# Substitutions in a minibinder against an ADF-H domain-containing protein

The target is an ADF-H domain-containing protein from Neoheterodontei.

Target sequence: MNIWKHGMLEDLMLNQPCIMSSGVLVKDECTQVFEEIKIGHKYSYIIYKIAKDNKLIEVDCVGKLGESYDNFVEKLIQAGNNKEGRYAVVDCLYDKTKASKLVFIMWLPDDQLGIKQKMLYTSSKRALREKLNGIAKELQCNDTDDLAWSSIVEKCSSKYD

Starting binder sequence: QPSPEEARFFIAYLLYVVEQAREKGMGKKKMRRRLREALKEGEKYRGNRKARRAMKALEKLIQQ

Modelled complex:
């Protein structure tokens, strides 16, 4: 929409040169585990979180090869039940004849999160994403319908959204 | 009292909401509703000068 590009962006951008960084740091393990899934194919997924002090992104857990996708979704549901967002990387092997695609998910369950969690995860995403080279698709998921495997596969398989 | 750091995070969140509305192809009415919700969520950040300026800019855009 063209009406929201002018004036507003100038006001928000001109005096906020540090908007691009929340100051949240990325723990070295986050990058190490990502290389293990990307190159080593060691995991089916990674879940990242922002630590309770709100200053560090760390690995929350990883999924073993062959672990069900439902287990992944349940872990994100549990985080939302605790009023917390998450980031995740999922190895999308939807077509056995093609190479896998890594999908980055920002999990922000709208009905459960307060604005502080939404602000924290949205402003910190870039710090993590800059260290994760090779993500094929990036998705924001806001409810369990967004997490449905069919939904993820549809987005992974589309080149012409 | 929101810290300058929290106010900076809120401004970044407003930019993200605007960008997501554009990327998802929201119509003007749906986008305005989404922006009003974000402004309401962050009402306490009006105490910060830069956040207040960003919020007022969004409010002008919504009124168009």
């Amino acid at each position: 929409m063209n009406i929201w590009k002018h004036g507003m962006l100038e006001d928000l951008m001109l005096n906020q040169p540090c908007i691009m960084s929340s100051g949240v740091l990325v723990k070295d393990e986050c990058t190490q585990v990502f290389e293990e899934i990307k190159i080593g194919h060691k995991y089916s997924y990674i879940i990242y979180k922002i630590a309770k002090d709100n200053k560090l992104i760390e690995v929350d857990c990883v999924g073993k090869l062959g672990e069900s996708y439902d287990n992944f979704v349940e872990k994100l549901i549990q985080a939302g039940n605790n009023k917390e967002g998450r980031y995740a990387v999922v190895d999308c092997l939807y077509d056995k004849t093609k190479a896998s695609k890594l999908v980055f998910i920002m999990w922000l369950p709208d009905d459960q999160l307060g604005i502080k969690q939404k602000m924290l995860y949205t402003s910190s995403k870039r710090a993590l994403r800059e260290k994760l080279n090779g993500i094929a698709k990036e998705l924001q998921c806001n409810d369990t319908d967004d997490l449905a495997w069919s939904s993820i596969v549809e987005k992974c398989s589309s080149k012409y959204d | 009292q929101p810290s300058p750091e929290e106010a900076r995070f809120f401004i970044a969140y407003l930019l993200y909401v605007v960008e997501q509305a554009r990327e998802k192809g929201m119509g003007k009415k749906k986008m305005r509703r989404r922006l009003r919700e974000a402004l309401k969520e962050g009402e306490k950040y009006r105490g910060n000068r830069k956040a207040r300026r960003a919020m007022k800019a969004l409010e002008k855009l919504i009124q168009q």

All structures and binding outcomes here are computed predictions, not measurements.

## Round 1: Ala57Leu

Ala57 lies in helix 3 of the binder. The starting design has no reliable docked position, so its contacts are unknown. The computed result for Ala57Leu is weaker binding. The variant also fails to settle on the target, leaving no contacts to explain the loss, and alanine stays.

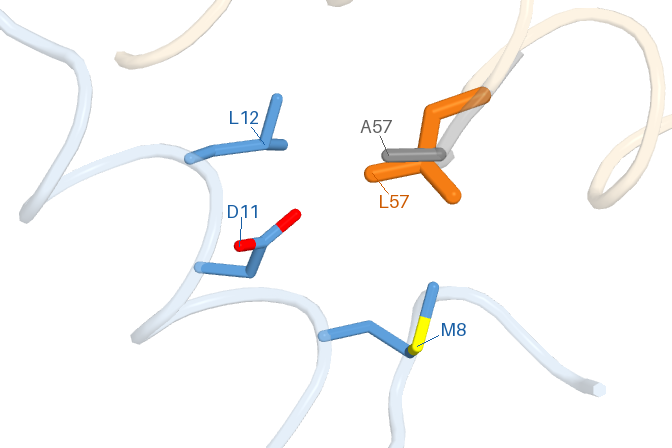
Ala57Leu, with the old side chain in gray, the new one in orange, and target residues Met8, Asp11 and Leu12 in blue. Throughout, dashed lines are the polar contacts of just the one model drawn; some don't hold up in repeat predictions, and the text doesn't count them.

## Round 2: Phe10Met

Phe10, in binder helix 1, likewise has no assignable partners. With Phe10Met, predicted binding comes out stronger than for the starting design, and the substitution is carried forward. The binder now takes a defined position, with Met10 against target Ile115 and Met119. A flexible nonpolar chain probably fits this helical surface better than a rigid ring does.

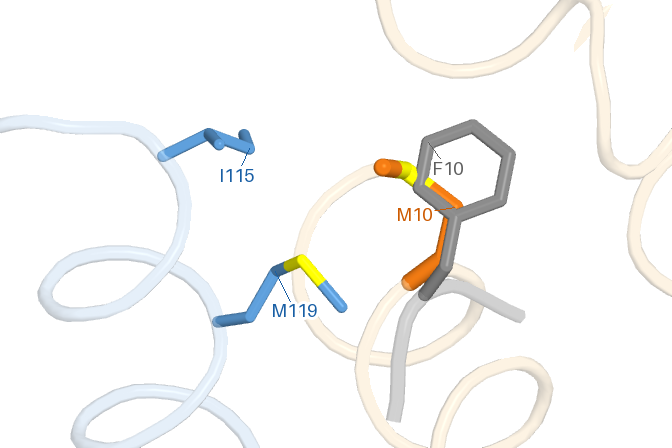
Phe10Met with target residues Ile115 and Met119.

## Round 3: Leu61Tyr

Leu61, in binder helix 3, makes no consistent contact with the target. Once tyrosine replaces it, the binder is predicted to bind far more loosely, so leucine stays. The variant cannot be placed reliably. One possibility is that leucine supports the binder's own fold, which a larger, more polar ring disturbs.

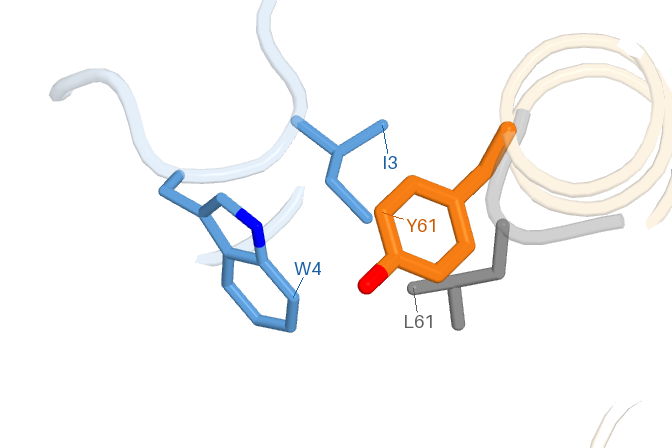
Leu61Tyr, laid onto the earlier design's pose, with target residues Ile3 and Trp4.

## Round 4: Arg34Thr

Arg34, in binder helix 2, rests against target Asp110 and forms a salt bridge with it. Compared with the best design so far, Arg34Thr produces far looser modelled binding and is dropped. No dependable docking remains. Threonine is short and uncharged, so loss of the salt bridge is a likely cause.

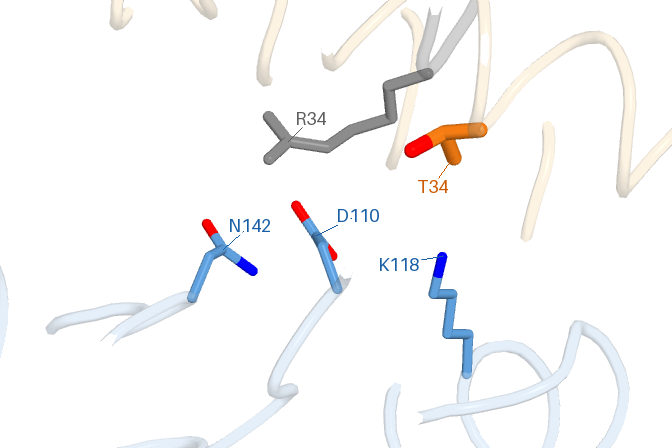
Arg34Thr with target residues Asp110, Lys118 and Asn142.

## Round 5: Arg34Met

The same arginine, paired with target Asp110, now becomes methionine. Arg34Met is predicted to be strongly detrimental, and arginine stays. Again the binder has no clear placement. Methionine keeps much of arginine's length and suits a helix, so the two substitutions together suggest that the charged, hydrogen-bonding tip is what matters.

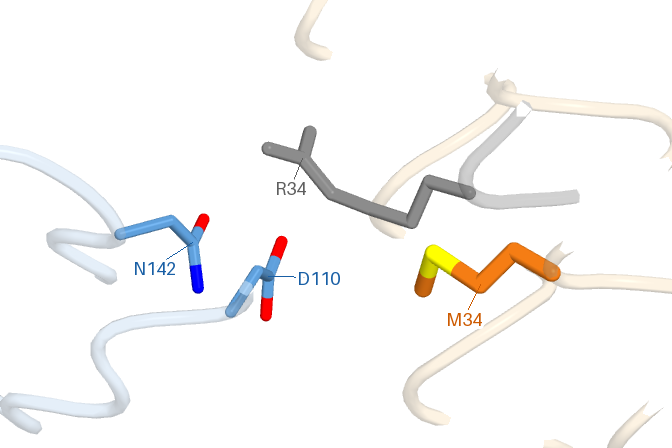
Arg34Met with target residues Asp110 and Asn142.

## Round 6: Ala12Phe

Ala12, in binder helix 1, nestles against target Met20 and Ser123. The calculation for Ala12Phe gives weaker binding, and alanine is retained. The variant's position is uncertain. Where a methyl group already reaches the target, there is probably too little room for a ring.

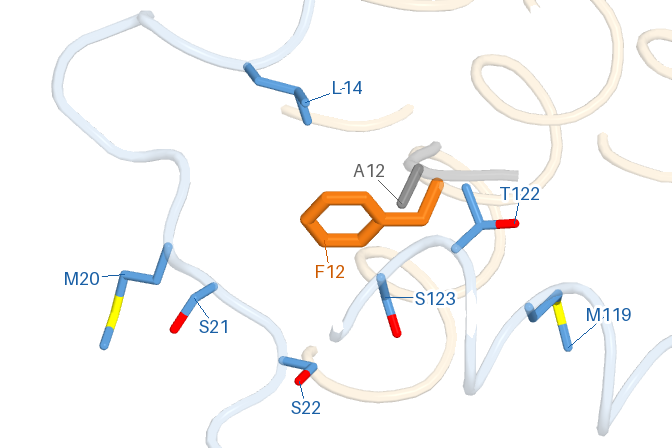
Ala12Phe with target residues including Met20, Met119, Thr122 and Ser123.

## Round 7: Ala54Tyr

Ala54, in binder helix 3, only grazes target Leu12. With Ala54Tyr, modelled binding comes out weaker than for the best design so far, which remains in place. The variant has no well-defined docking. Crowding by the large ring is possible, but there are no contacts to confirm it.

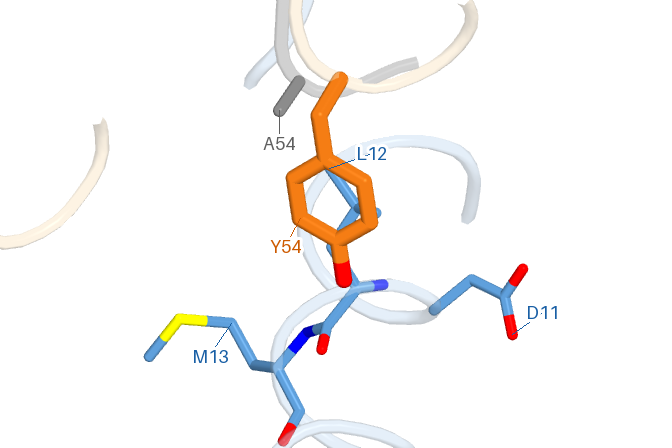
Ala54Tyr, laid onto the earlier design's pose, with target residues Asp11, Leu12 and Met13.

## Round 8: Glu6Met

Glu6, in binder helix 1, just brushes target Met119. With methionine there, the binder is expected to bind far more loosely, so glutamate stays. The complex loses its defined arrangement, which so faint a contact does not explain. Glutamate may instead help the binder itself, since negative charge near a helix's amino end is often stabilizing.

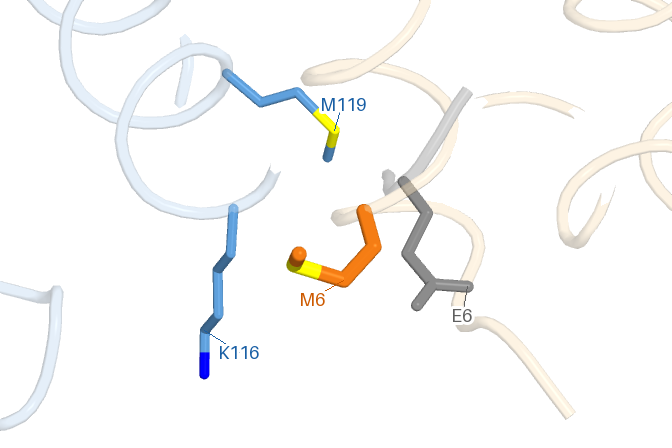
Glu6Met with target residues Lys116 and Met119.

## Round 9: Tyr16Asn

Tyr16, in binder helix 1, lies against target Met106, Leu108, Thr122 and Gln140, and hydrogen-bonds to Asn142. Compared with the best design so far, Tyr16Asn produces far tighter predicted binding, and it joins Phe10Met in the design.

Asn16 still touches target Thr122 and now hydrogen-bonds to Gln140. The binder shifts, and its Gln20 loses a hydrogen bond to target Asn142. A small amide may suit this partly polar patch and let the helix settle in a way the ring prevented. A residue that touches more of the target is not necessarily a better fit.

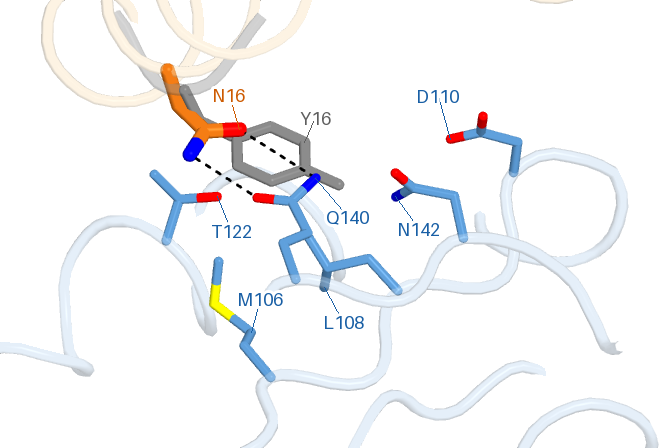
Tyr16Asn with target residues including Met106, Leu108, Thr122, Gln140 and Asn142.

## Round 10: Phe9Met

Phe9, in binder helix 1, contacts target Ser22, Met119 and Ser123. The computed result for Phe9Met is tighter binding, and the substitution is kept. Met9 holds those partners and adds target Leu120, while a shift brings binder Lys50 against target Ile19. The likely advantage is that an unbranched, flexible chain follows this surface more easily than a ring.

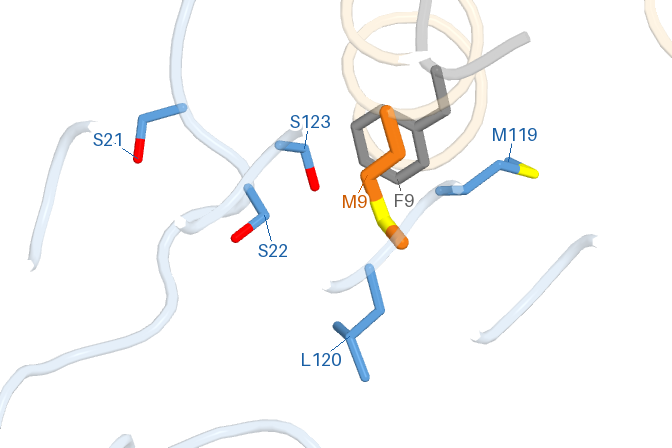
Phe9Met with target residues Ser21, Ser22, Met119, Leu120 and Ser123.

## Round 11: Leu15Phe

Leu15, in binder helix 1, leans on target Met13. With Leu15Phe, predicted binding comes out about equal to that of the best design so far, and leucine stays. Phe15 finds no lasting partner. As the binder moves, its Arg34 gains packing against target Asp110 and its Lys50 leaves target Ile19, so gains and losses may cancel.

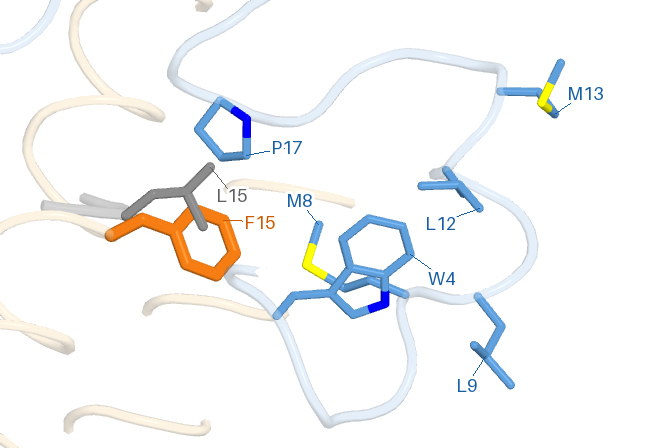
Leu15Phe with target residues including Leu9, Leu12 and Met13.

## Round 12: Glu5Leu

Glu5, in binder helix 1, makes only glancing contact with target Ser22. Once leucine takes its place, the binder is predicted to bind about as before, and the substitution is not kept. Leu5 does sit against Ser22, but a small polar residue probably offers it little hydrophobic surface to bury.

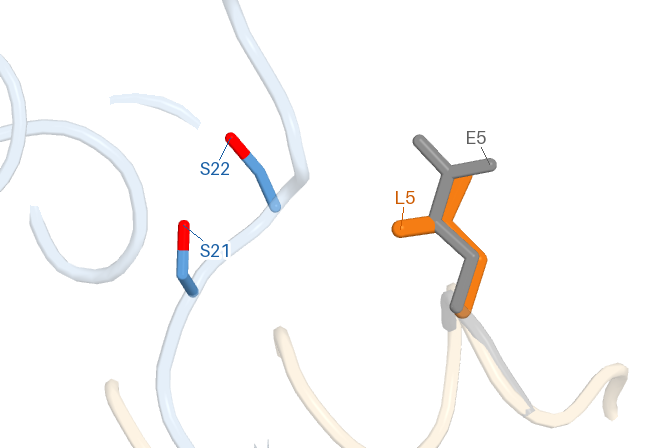
Glu5Leu with target residues Ser21 and Ser22.

## Round 13: Glu19Gln

Glu19, in binder helix 1, has no regular partner on the target. Glu19Gln is predicted to be roughly neutral for binding, so glutamate remains. Gln19 has no regular partner either, suggesting that the charge here matters little.

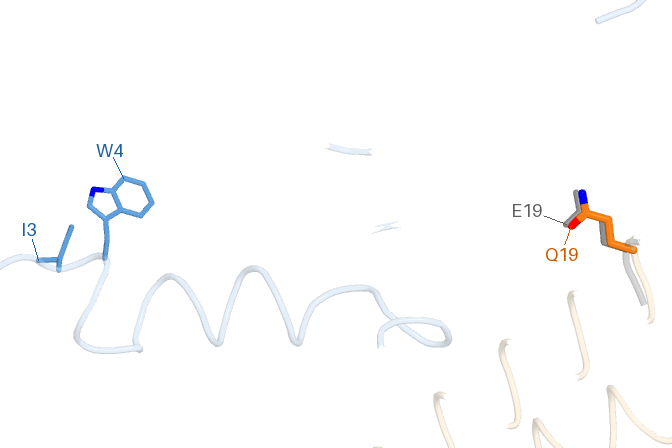
Glu19Gln with target residues Ile3 and Trp4.

## Round 14: Lys50Val

Lys50, in binder helix 3, hydrogen-bonds to target Gln16 and lies against Ile19. The calculation for Lys50Val gives essentially unaltered binding, and lysine stays. Val50 keeps neither contact, so both seem dispensable. An exposed hydrogen bond often gains little because water can serve equally well as a partner.

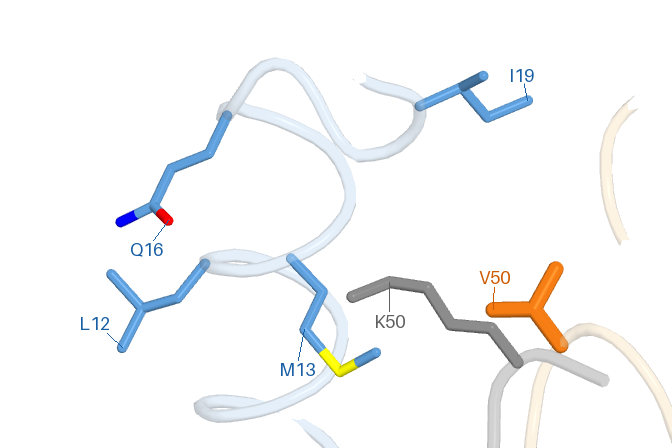
Lys50Val with target residues Leu12, Met13, Gln16 and Ile19.

## Round 15: Met10Glu

Met10, in binder helix 1, covers target Ile115 and Met119. Compared with the best design so far, Met10Glu produces far looser computed binding and is discarded.

Glu10 only skims Met119. The binder shifts, separating its Met9 from target Ser22 and its Lys50 from target Ile19. Burying a carboxylate against nonpolar side chains is costly, which probably explains the retreat. Together with round 2, this suggests that position 10 needs both flexibility and hydrophobicity.

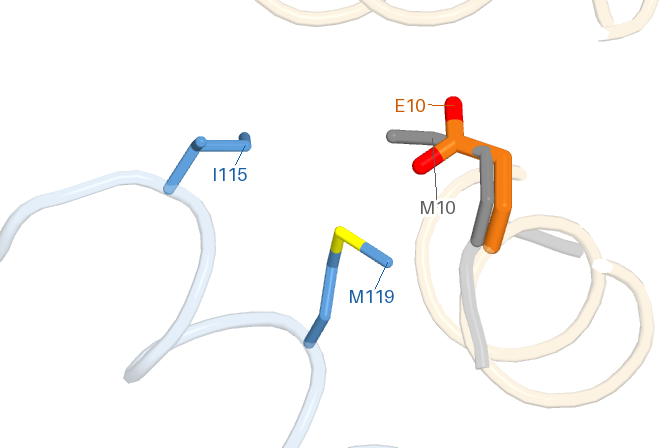
Met10Glu with target residues Ile115 and Met119.

## Round 16: Met9Gln

Met9, in binder helix 1, touches target Ser22, Met119, Leu120 and Ser123. Met9Gln is predicted to be about neutral, and methionine stays. Gln9 keeps only Met119 and Ser123, and a shift takes binder Lys50 off target Ile19. Since glutamine resembles methionine in shape, the gain in round 10 probably owes more to replacing the ring with a slender chain than to reaching Leu120.

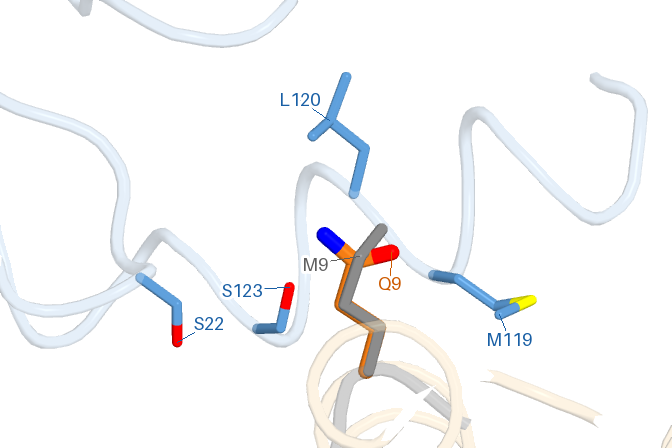
Met9Gln with target residues Ser22, Met119, Leu120 and Ser123.

## Phe9Met + Phe10Met + Tyr16Asn

The best design overall carries Phe9Met + Phe10Met + Tyr16Asn. It is predicted to bind far better than the starting design, with a confidently modelled interface.

Final binder sequence: QPSPEEARMMIAYLLNVVEQAREKGMGKKKMRRRLREALKEGEKYRGNRKARRAMKALEKLIQQ

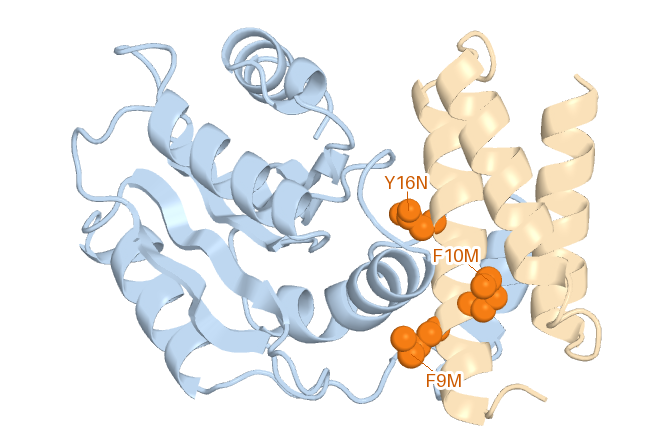
The whole final complex, with the target in pale blue, the binder in pale orange, and the side chains changed by Phe9Met + Phe10Met + Tyr16Asn as orange spheres.

## What this target wants from a binder

Binder helix 1 carries most of the modelled interface, lying along the target helix that spans Ile115 to Ser123. The predictions favor a flexible hydrophobic residue at binder position 10, facing target Ile115 and Met119, and a slender chain at position 9, where methionine and glutamine do about equally well. They favor a small residue at position 12 and a compact polar one at position 16, within hydrogen-bonding reach of target Gln140. Binder Tyr13 also lies against target Ile115, Lys118 and Met119, though no round tests it.

Helix 2 supplies complementary charges. The predictions strongly favor keeping binder Arg34, which in the final model pairs with target Asp110 and hydrogen-bonds to Asn142. Binder Lys30 and Glu37 form untested salt bridges with target Asp143 and Lys118, respectively.

The predictions argue against the aromatic residues tried at binder positions 9, 10, 12 and 16, negative charge at 10, and uncharged replacements at 34. They also favor keeping Glu6 and avoiding extra bulk at 54, 57 and 61, although these lie outside the main interface. Positions 5, 15, 19 and 50 tolerate the substitutions tried, with no predicted gain in binding.